Mutating a minibinder against a Deinococcus DUF2262 protein

Target sequence: MALTFDDPVLGELTYDHEFEWWDGQTDLGGHPAELRVQAERDCPSDPAARRTLGAALTRLRETEGRVRAAVATRLLDLAEDWRDDEDDPEPLTIASVMARIVPTSVELTPDGGATLYYADGELFAGHIILAGVDASGHVTSAGIAG

Starting binder sequence: SLKEERIKEIEAKLDEIAKKLVEKLNDTPEPNEEDIEEIRELIAAALATAEELEKKAKEYGIEPAPATQFLAKMIEHWGEEFEEEYGR

Modelled complex:
Amino acid sequence: MALTFDDPVLGELTYDHEFEWWDGQTDLGGHPAELRVQAERDCPSDPAARRTLGAALTRLRETEGRVRAAVATRLLDLAEDWRDDEDDPEPLTIASVMARIVPTSVELTPDGGATLYYADGELFAGHIILAGVDASGHVTSAGIAG
Amino acid sequence: SLKEERIKEIEAKLDEIAKKLVEKLNDTPEPNEEDIEEIRELIAAALATAEELEKKAKEYGIEPAPATQFLAKMIEHWGEEFEEEYGR
Repeated sequence: MALTFDDPVLGELTYDHEFEWWDGQTDLGGHPAELRVQAERDCPSDPAARRTLGAALTRLRETEGRVRAAVATRLLDLAEDWRDDEDDPEPLTIASVMARIVPTSVELTPDGGATLYYADGELFAGHIILAGVDASGHVTSAGIAG
Repeated sequence: SLKEERIKEIEAKLDEIAKKLVEKLNDTPEPNEEDIEEIRELIAAALATAEELEKKAKEYGIEPAPATQFLAKMIEHWGEEFEEEYGR
């Protein structure tokens, strides 16, 4: 039995009983993105949680470009280490990294922080980029998974 | 060519200023008055560099890299957002 609710900010969310989170959809940087909300099953009845999570999503949608730039700055040296002159003959820049990576999903945590996931634009052989963002919107970590 | 090298030099300058701006914005989510003024100076320097790039690119008939054009547009957005939040 599907458990769903509509939030004015978070949108339509569907509870995933296996993983115990809420699934939804959003957009980041002009791209459709998957939304995962790490919130309790009783989230529809928890106004404080909804305010915290809603504020976090609103902030991220407004600031994804700045998050992307911060991620690019943190990963530039690593991307340059992976660079193959045959595929990318010129040195990478924050401009080129920002232009190539694409946000694909976001996970919100109950404290108002988030993890953003980026497709790597072939910078890291198809690995997914993860960026940690705290409740104030500060990028605290960036790396690759896979 | 010397003209292509000049365009790349201006692009590198923009990228360097942008890196400082991004780091400052990320490191000071609640900027004080000194931070606000430093951020304004970085934005102004970046926008002046982007304007120089556009002018030289047109003069030389050389298109700047699409990624650099994207970065310049993002800096314009960040400047507008910053002044909306901290402008006087």

The target was a DUF2262 domain-containing protein from Deinococcus, possibly just one domain of it, and the binder had 88 residues. The site comprised helical target residues within Glu62 to Leu76 and Ile94 to Ala99, together with Glu90, Thr93, His138 and Val139 in loops. The binder met it through helices 1 and 3.

All structures and binding changes described here were computed, and none was observed experimentally. Each variant was compared with the reference, the best design up to that point, which was initially the starting binder. Mutations always refer to the binder.

The first variant, Asn26Ser with Asp27Leu, was predicted to diminish binding greatly. In helix 1, Asn26 had hydrogen-bonded to the target's His138 and the backbone of Val139, while Asp27 only grazed His138. A shorter serine might not reach those partners, but the variant could not be placed reliably on the target, so its contacts offered no explanation.

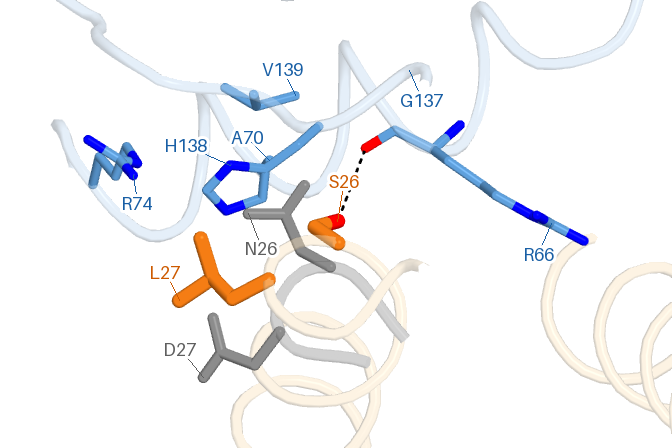
Asn26Ser and Asp27Leu near target Arg74, His138 and Val139, with old side chains gray, new ones orange and target residues blue. The close-ups each come from a single predicted structure, whose polar contacts are dashed; the discussion ignores those that don't recur across predictions.

Val22Ala with Pro29Leu came out behind in the prediction. Val22, in helix 1, had rested on the target's Ala69 and Ala70, whereas alanine reached only Ala69. Leu29, in a loop, gained contact with target Gly137 and His138. Poorer filling of the alanine patch or loss of proline's rigidity may have outweighed that gain.

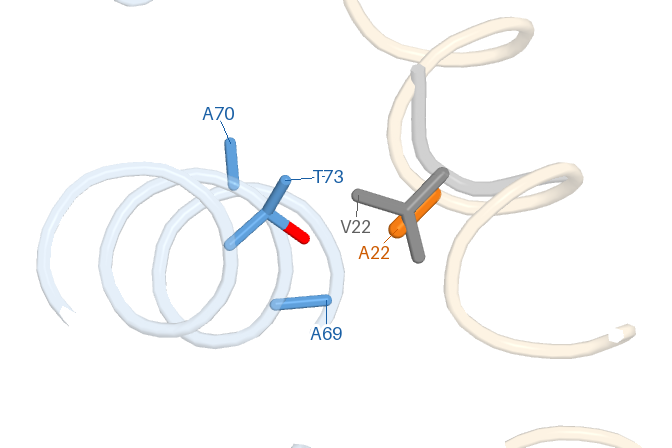
Val22Ala beside target Ala69, Ala70 and Thr73.

Asp27Tyr with Leu71Ile underperformed badly in silico. Tyr27 formed a hydrogen bond to target Arg74, and Ile71, in helix 3, kept leucine's contacts with target Ala95 and Met98. Elsewhere, however, the binder's Asp15 and Lys19 lost their packing against target Ile94 and Thr73, respectively, suggesting that helix 1 had shifted.

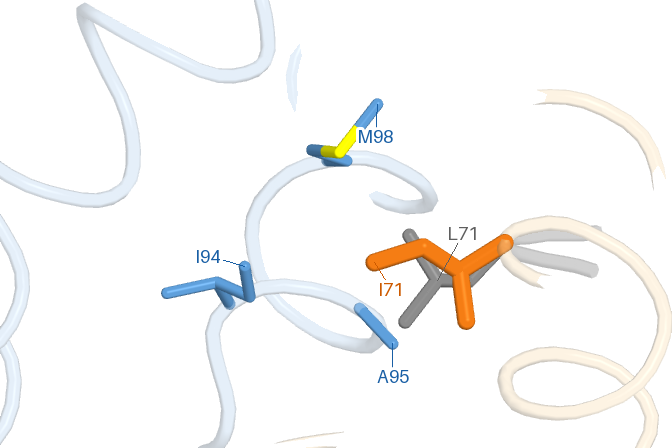
Leu71Ile beside target Ile94, Ala95 and Met98.

Predicted affinity was lower for Asp15Ser with Leu25Met, both in helix 1. Asp15 had lain against target Thr93 and Ile94 and hydrogen-bonded to the backbone of Ile94 and Ala95. A carboxylate is well suited to accepting bonds from backbone NH groups, and the short, neutral serine only skimmed these residues. Met25 also lost leucine's faint contact with target Arg66, though the missing hydrogen bonds seemed the likelier cost.

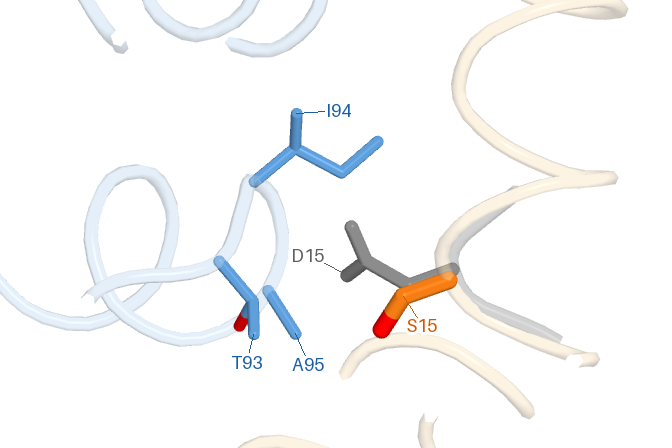
Asp15Ser beside target Thr93, Ile94 and Ala95.

Met74Glu with Gly79Ala, both in helix 3, was predicted to boost binding. Met74 had leaned on target Gly65; glutamate leaned on Met98 instead, and the binder's Leu25 settled against target Arg66. Residue 79 had no lasting target contact in either form, but alanine favors helices more than glycine and may have steadied this one. Either mutation could have been responsible, and both entered the reference.

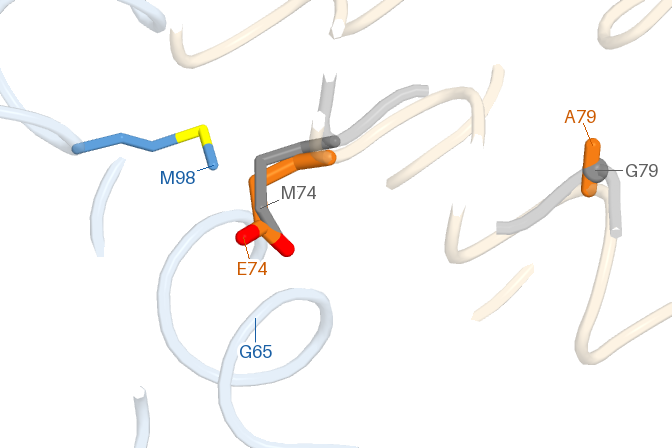
Met74Glu and Gly79Ala with target Gly65 and Met98.

Leu25Phe with Glu74Tyr was predicted to be damaging. Phe25 added target His138 to its Arg66 contact, and Tyr74 hydrogen-bonded to target Glu64 while touching Gly65 and Met98. Further contacts appeared elsewhere, but the binder's Trp78 lost its seat on target Gly65 and Ala69. The added rings may have crowded out packing worth more than they supplied.

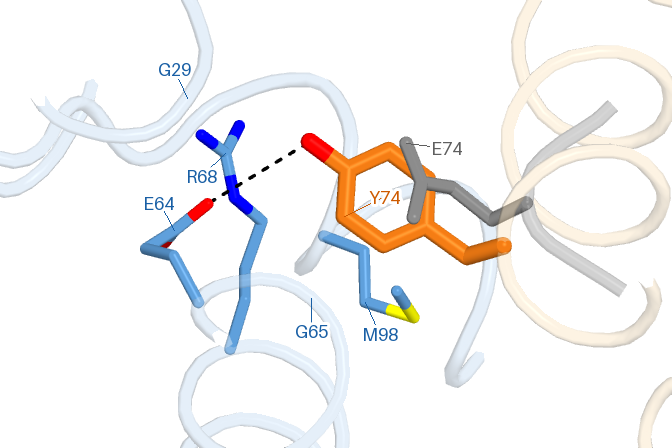
Glu74Tyr among target Glu64, Gly65, Arg68 and Met98.

For Glu74Met with Trp78Met, predicted affinity was far lower. The restored Met74 touched target Gly65 and Met98. Trp78, in helix 3, had covered target Gly65, Arg66, Ala69 and Met98, but methionine retained only Arg66. Glycine and alanine leave a helix surface open to a broad, flat ring, which a thin chain cannot easily replace. Undoing the earlier change at 74 may also have contributed.

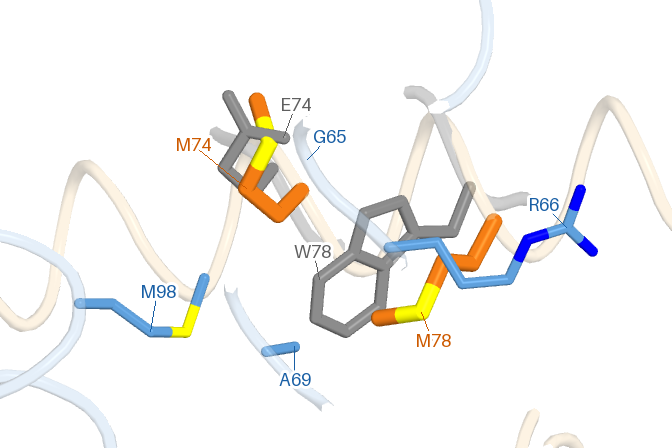
Trp78Met and Glu74Met with target Gly65, Arg66, Ala69 and Met98.

Glu23Ile with Ala57Gly came out ahead in the prediction and became the reference. Residue 23, in helix 1, lay against target Thr73 before and after, and isoleucine plausibly suited threonine's methyl group better than a charged side chain did. Residue 57, in helix 2, had no steady contact either way. The unchanged partners left the source of the gain uncertain.

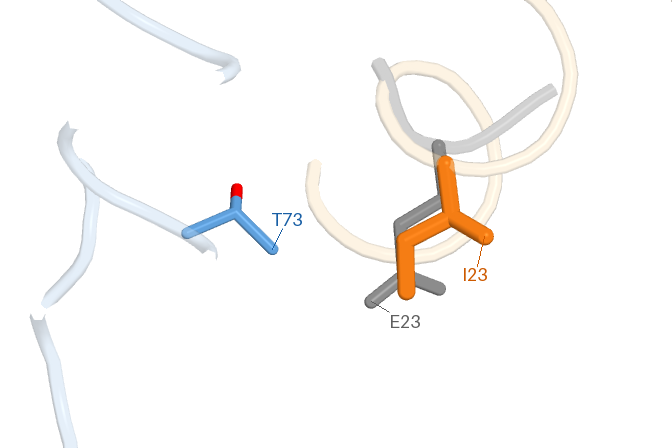
Glu23Ile beside target Thr73.

Phe70Pro with Trp78Met underperformed in silico. Phe70, in helix 3, had rested on target Met98 and Ala99; proline did not, and Met78 only brushed target Arg66. The binder's Leu71 also left target Met98, although Glu74 gained a hydrogen bond to the backbone of target Arg66. Proline may have distorted the helix, but losing tryptophan could have sufficed.

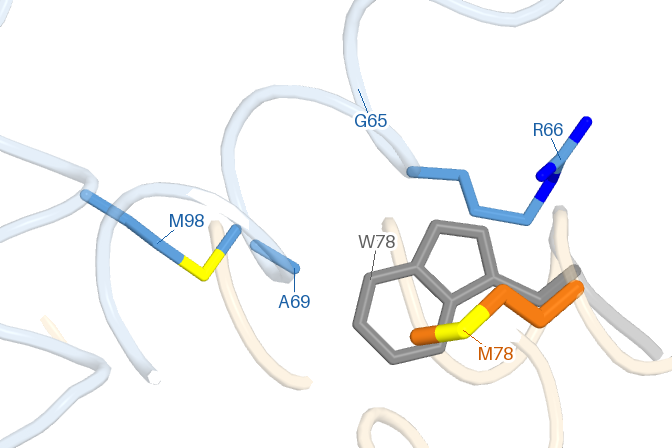
Trp78Met with target Gly65, Arg66, Ala69 and Met98.

Phe70Lys with His77Lys was predicted to be advantageous, and both were carried forward. Lys70 gave up phenylalanine's contacts with target Met98 and Ala99, and the binder's Leu71 lost Met98. Further along helix 3, the long, flexible Lys77 hydrogen-bonded to the backbone of target Glu62, where histidine had made no steady contact. That bond may have helped, and the ring at 70 evidently was dispensable in this pairing.

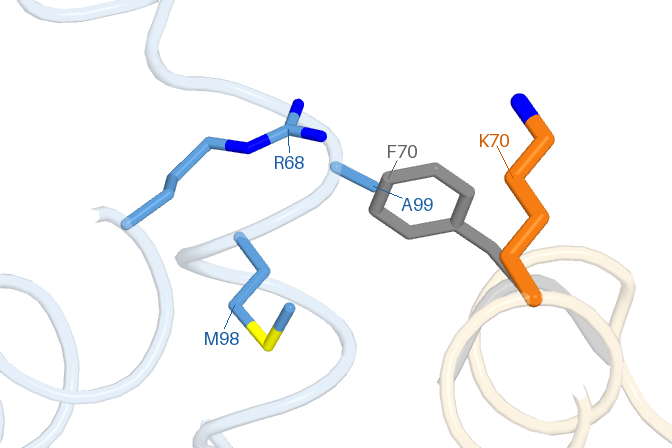
Phe70Lys near target Arg68, Met98 and Ala99.

Glu34Lys with Trp78Met was predicted to diminish binding. Residue 34, in helix 2, did not engage the target with either charge. Met78 made only glancing contact with target Arg66 and Ala69, where tryptophan had covered both along with Gly65, so the lost ring was the likelier cause.

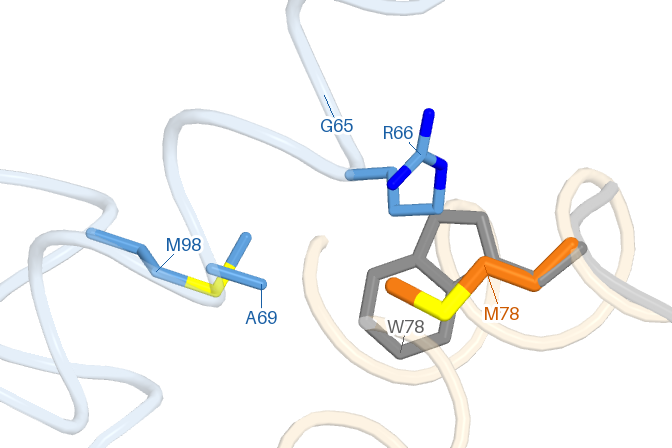
Trp78Met against target Gly65, Arg66, Ala69 and Met98.

Glu76Ala with Trp78Met came out behind in the prediction. Although in helix 3, residue 76 had no stable target contact before or after. Met78 held target Arg66 but abandoned Gly65 and Ala69, again suggesting that it was too narrow for this surface.

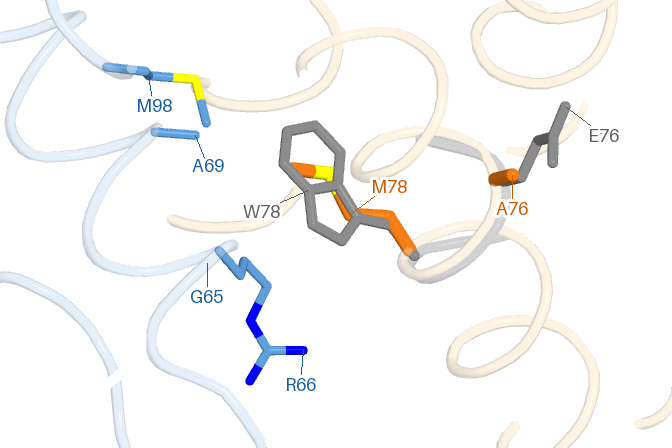
Trp78Met and Glu76Ala with target Gly65, Arg66, Ala69 and Met98.

Predicted affinity was lower with Glu30Lys and Trp78Met. The loop residue 30 stayed clear of the target, and Met78 kept only Arg66 of tryptophan's partners. The binder's Glu74 regained contact with target Met98, apparently without compensating.

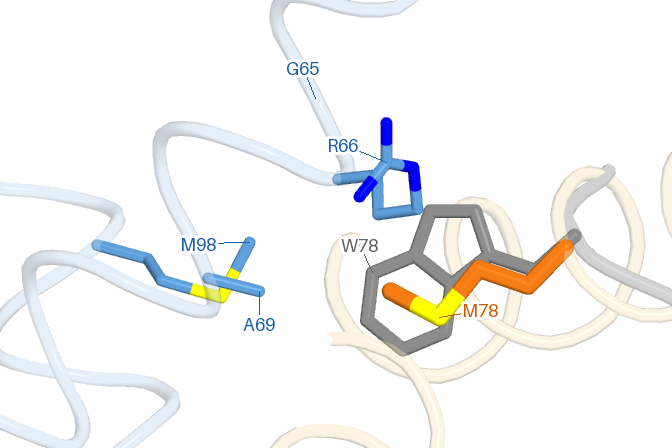
Trp78Met near target Gly65, Arg66, Ala69 and Met98.

Asn26Ile with Glu74Gln was predicted to be severely damaging. In this reference, Asn26 nestled against target Ala70, His138 and Val139 and hydrogen-bonded to the Val139 backbone. Isoleucine, whose side chain cannot hydrogen-bond, kept only Ala70. Gln74 turned a light touch on target Gly65 into packing, and the binder's Val22 gained target Thr73. Losing the hold on the target loop probably mattered most, although removing the charge at 74 could have contributed.

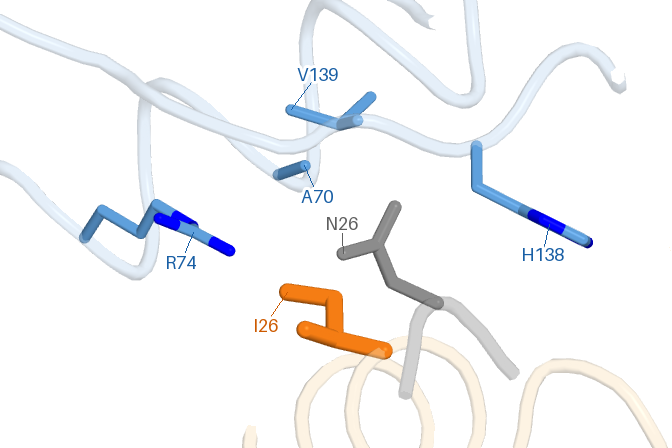
Asn26Ile beside target Ala70, Arg74, His138 and Val139.

Glu34Lys with Glu37Ala was predicted to be tolerated, with essentially no change, and the reference stood. Neither helix 2 position engaged the target before or after, so these charges appeared to matter little.

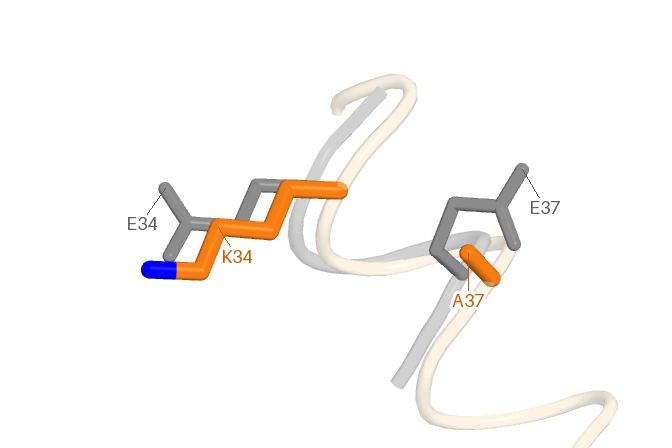
Glu34Lys and Glu37Ala, with no target residue near enough to draw.

Glu30Lys with Glu34Lys came out about level in the prediction and was not adopted. Neither position made steady target contact with either side chain. Each mutation had earlier accompanied Trp78Met, so their neutrality together strengthened the case that losing tryptophan caused those setbacks.

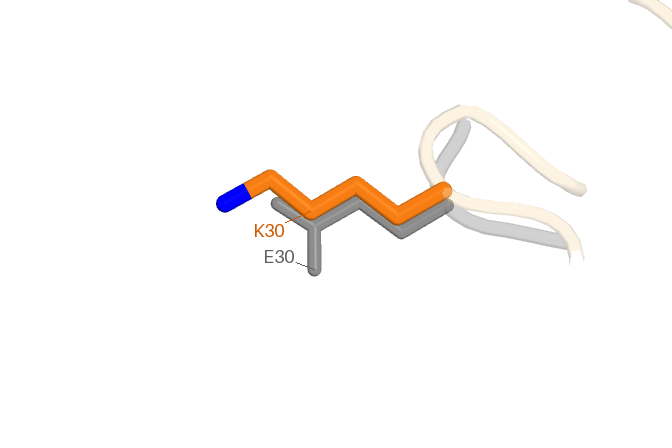
Glu30Lys, with no target residue near enough to draw.

The best design carried Glu23Ile, Ala57Gly, Phe70Lys, Met74Glu, His77Lys and Gly79Ala. It greatly outperformed the starting binder in silico, and its interface was modelled with confidence.

Final binder sequence: SLKEERIKEIEAKLDEIAKKLVIKLNDTPEPNEEDIEEIRELIAAALATAEELEKKGKEYGIEPAPATQKLAKEIEKWAEEFEEEYGR

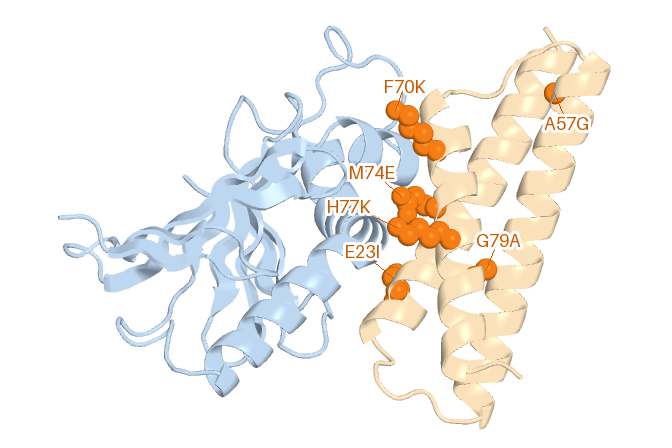
The final complex, with the target pale blue, the binder pale orange and side chains that differ from the start as orange spheres.

Against this target, the predictions favored a binder with polar anchors flanking close nonpolar packing. On helix 1, that meant Asp15 bonding to the target backbone at Ile94 and Ala95, and Asn26 to that of Val139. Between them, the binder's Val22 covered target Ala69 and Ala70, Lys19 and Ile23 met target Thr73, and Leu25 met target Arg66. On helix 3, the favored arrangement placed the broad ring of Trp78 over target Gly65, Arg66 and Ala69, with Ala67 and Leu71 on target Ala95. Lys77 reached the backbone of target Glu62, and Glu81 formed a salt bridge with target Arg66.

The predictions disfavored variants that replaced either anchor, shrank binder residue 22 or 78, put aromatic rings at both 25 and 74, or exchanged Asp27 for leucine or tyrosine. Changes of charge at binder positions 30, 34 and 37 made little difference. Because mutations came in pairs, these single-position preferences remained inferences, best supported for Trp78.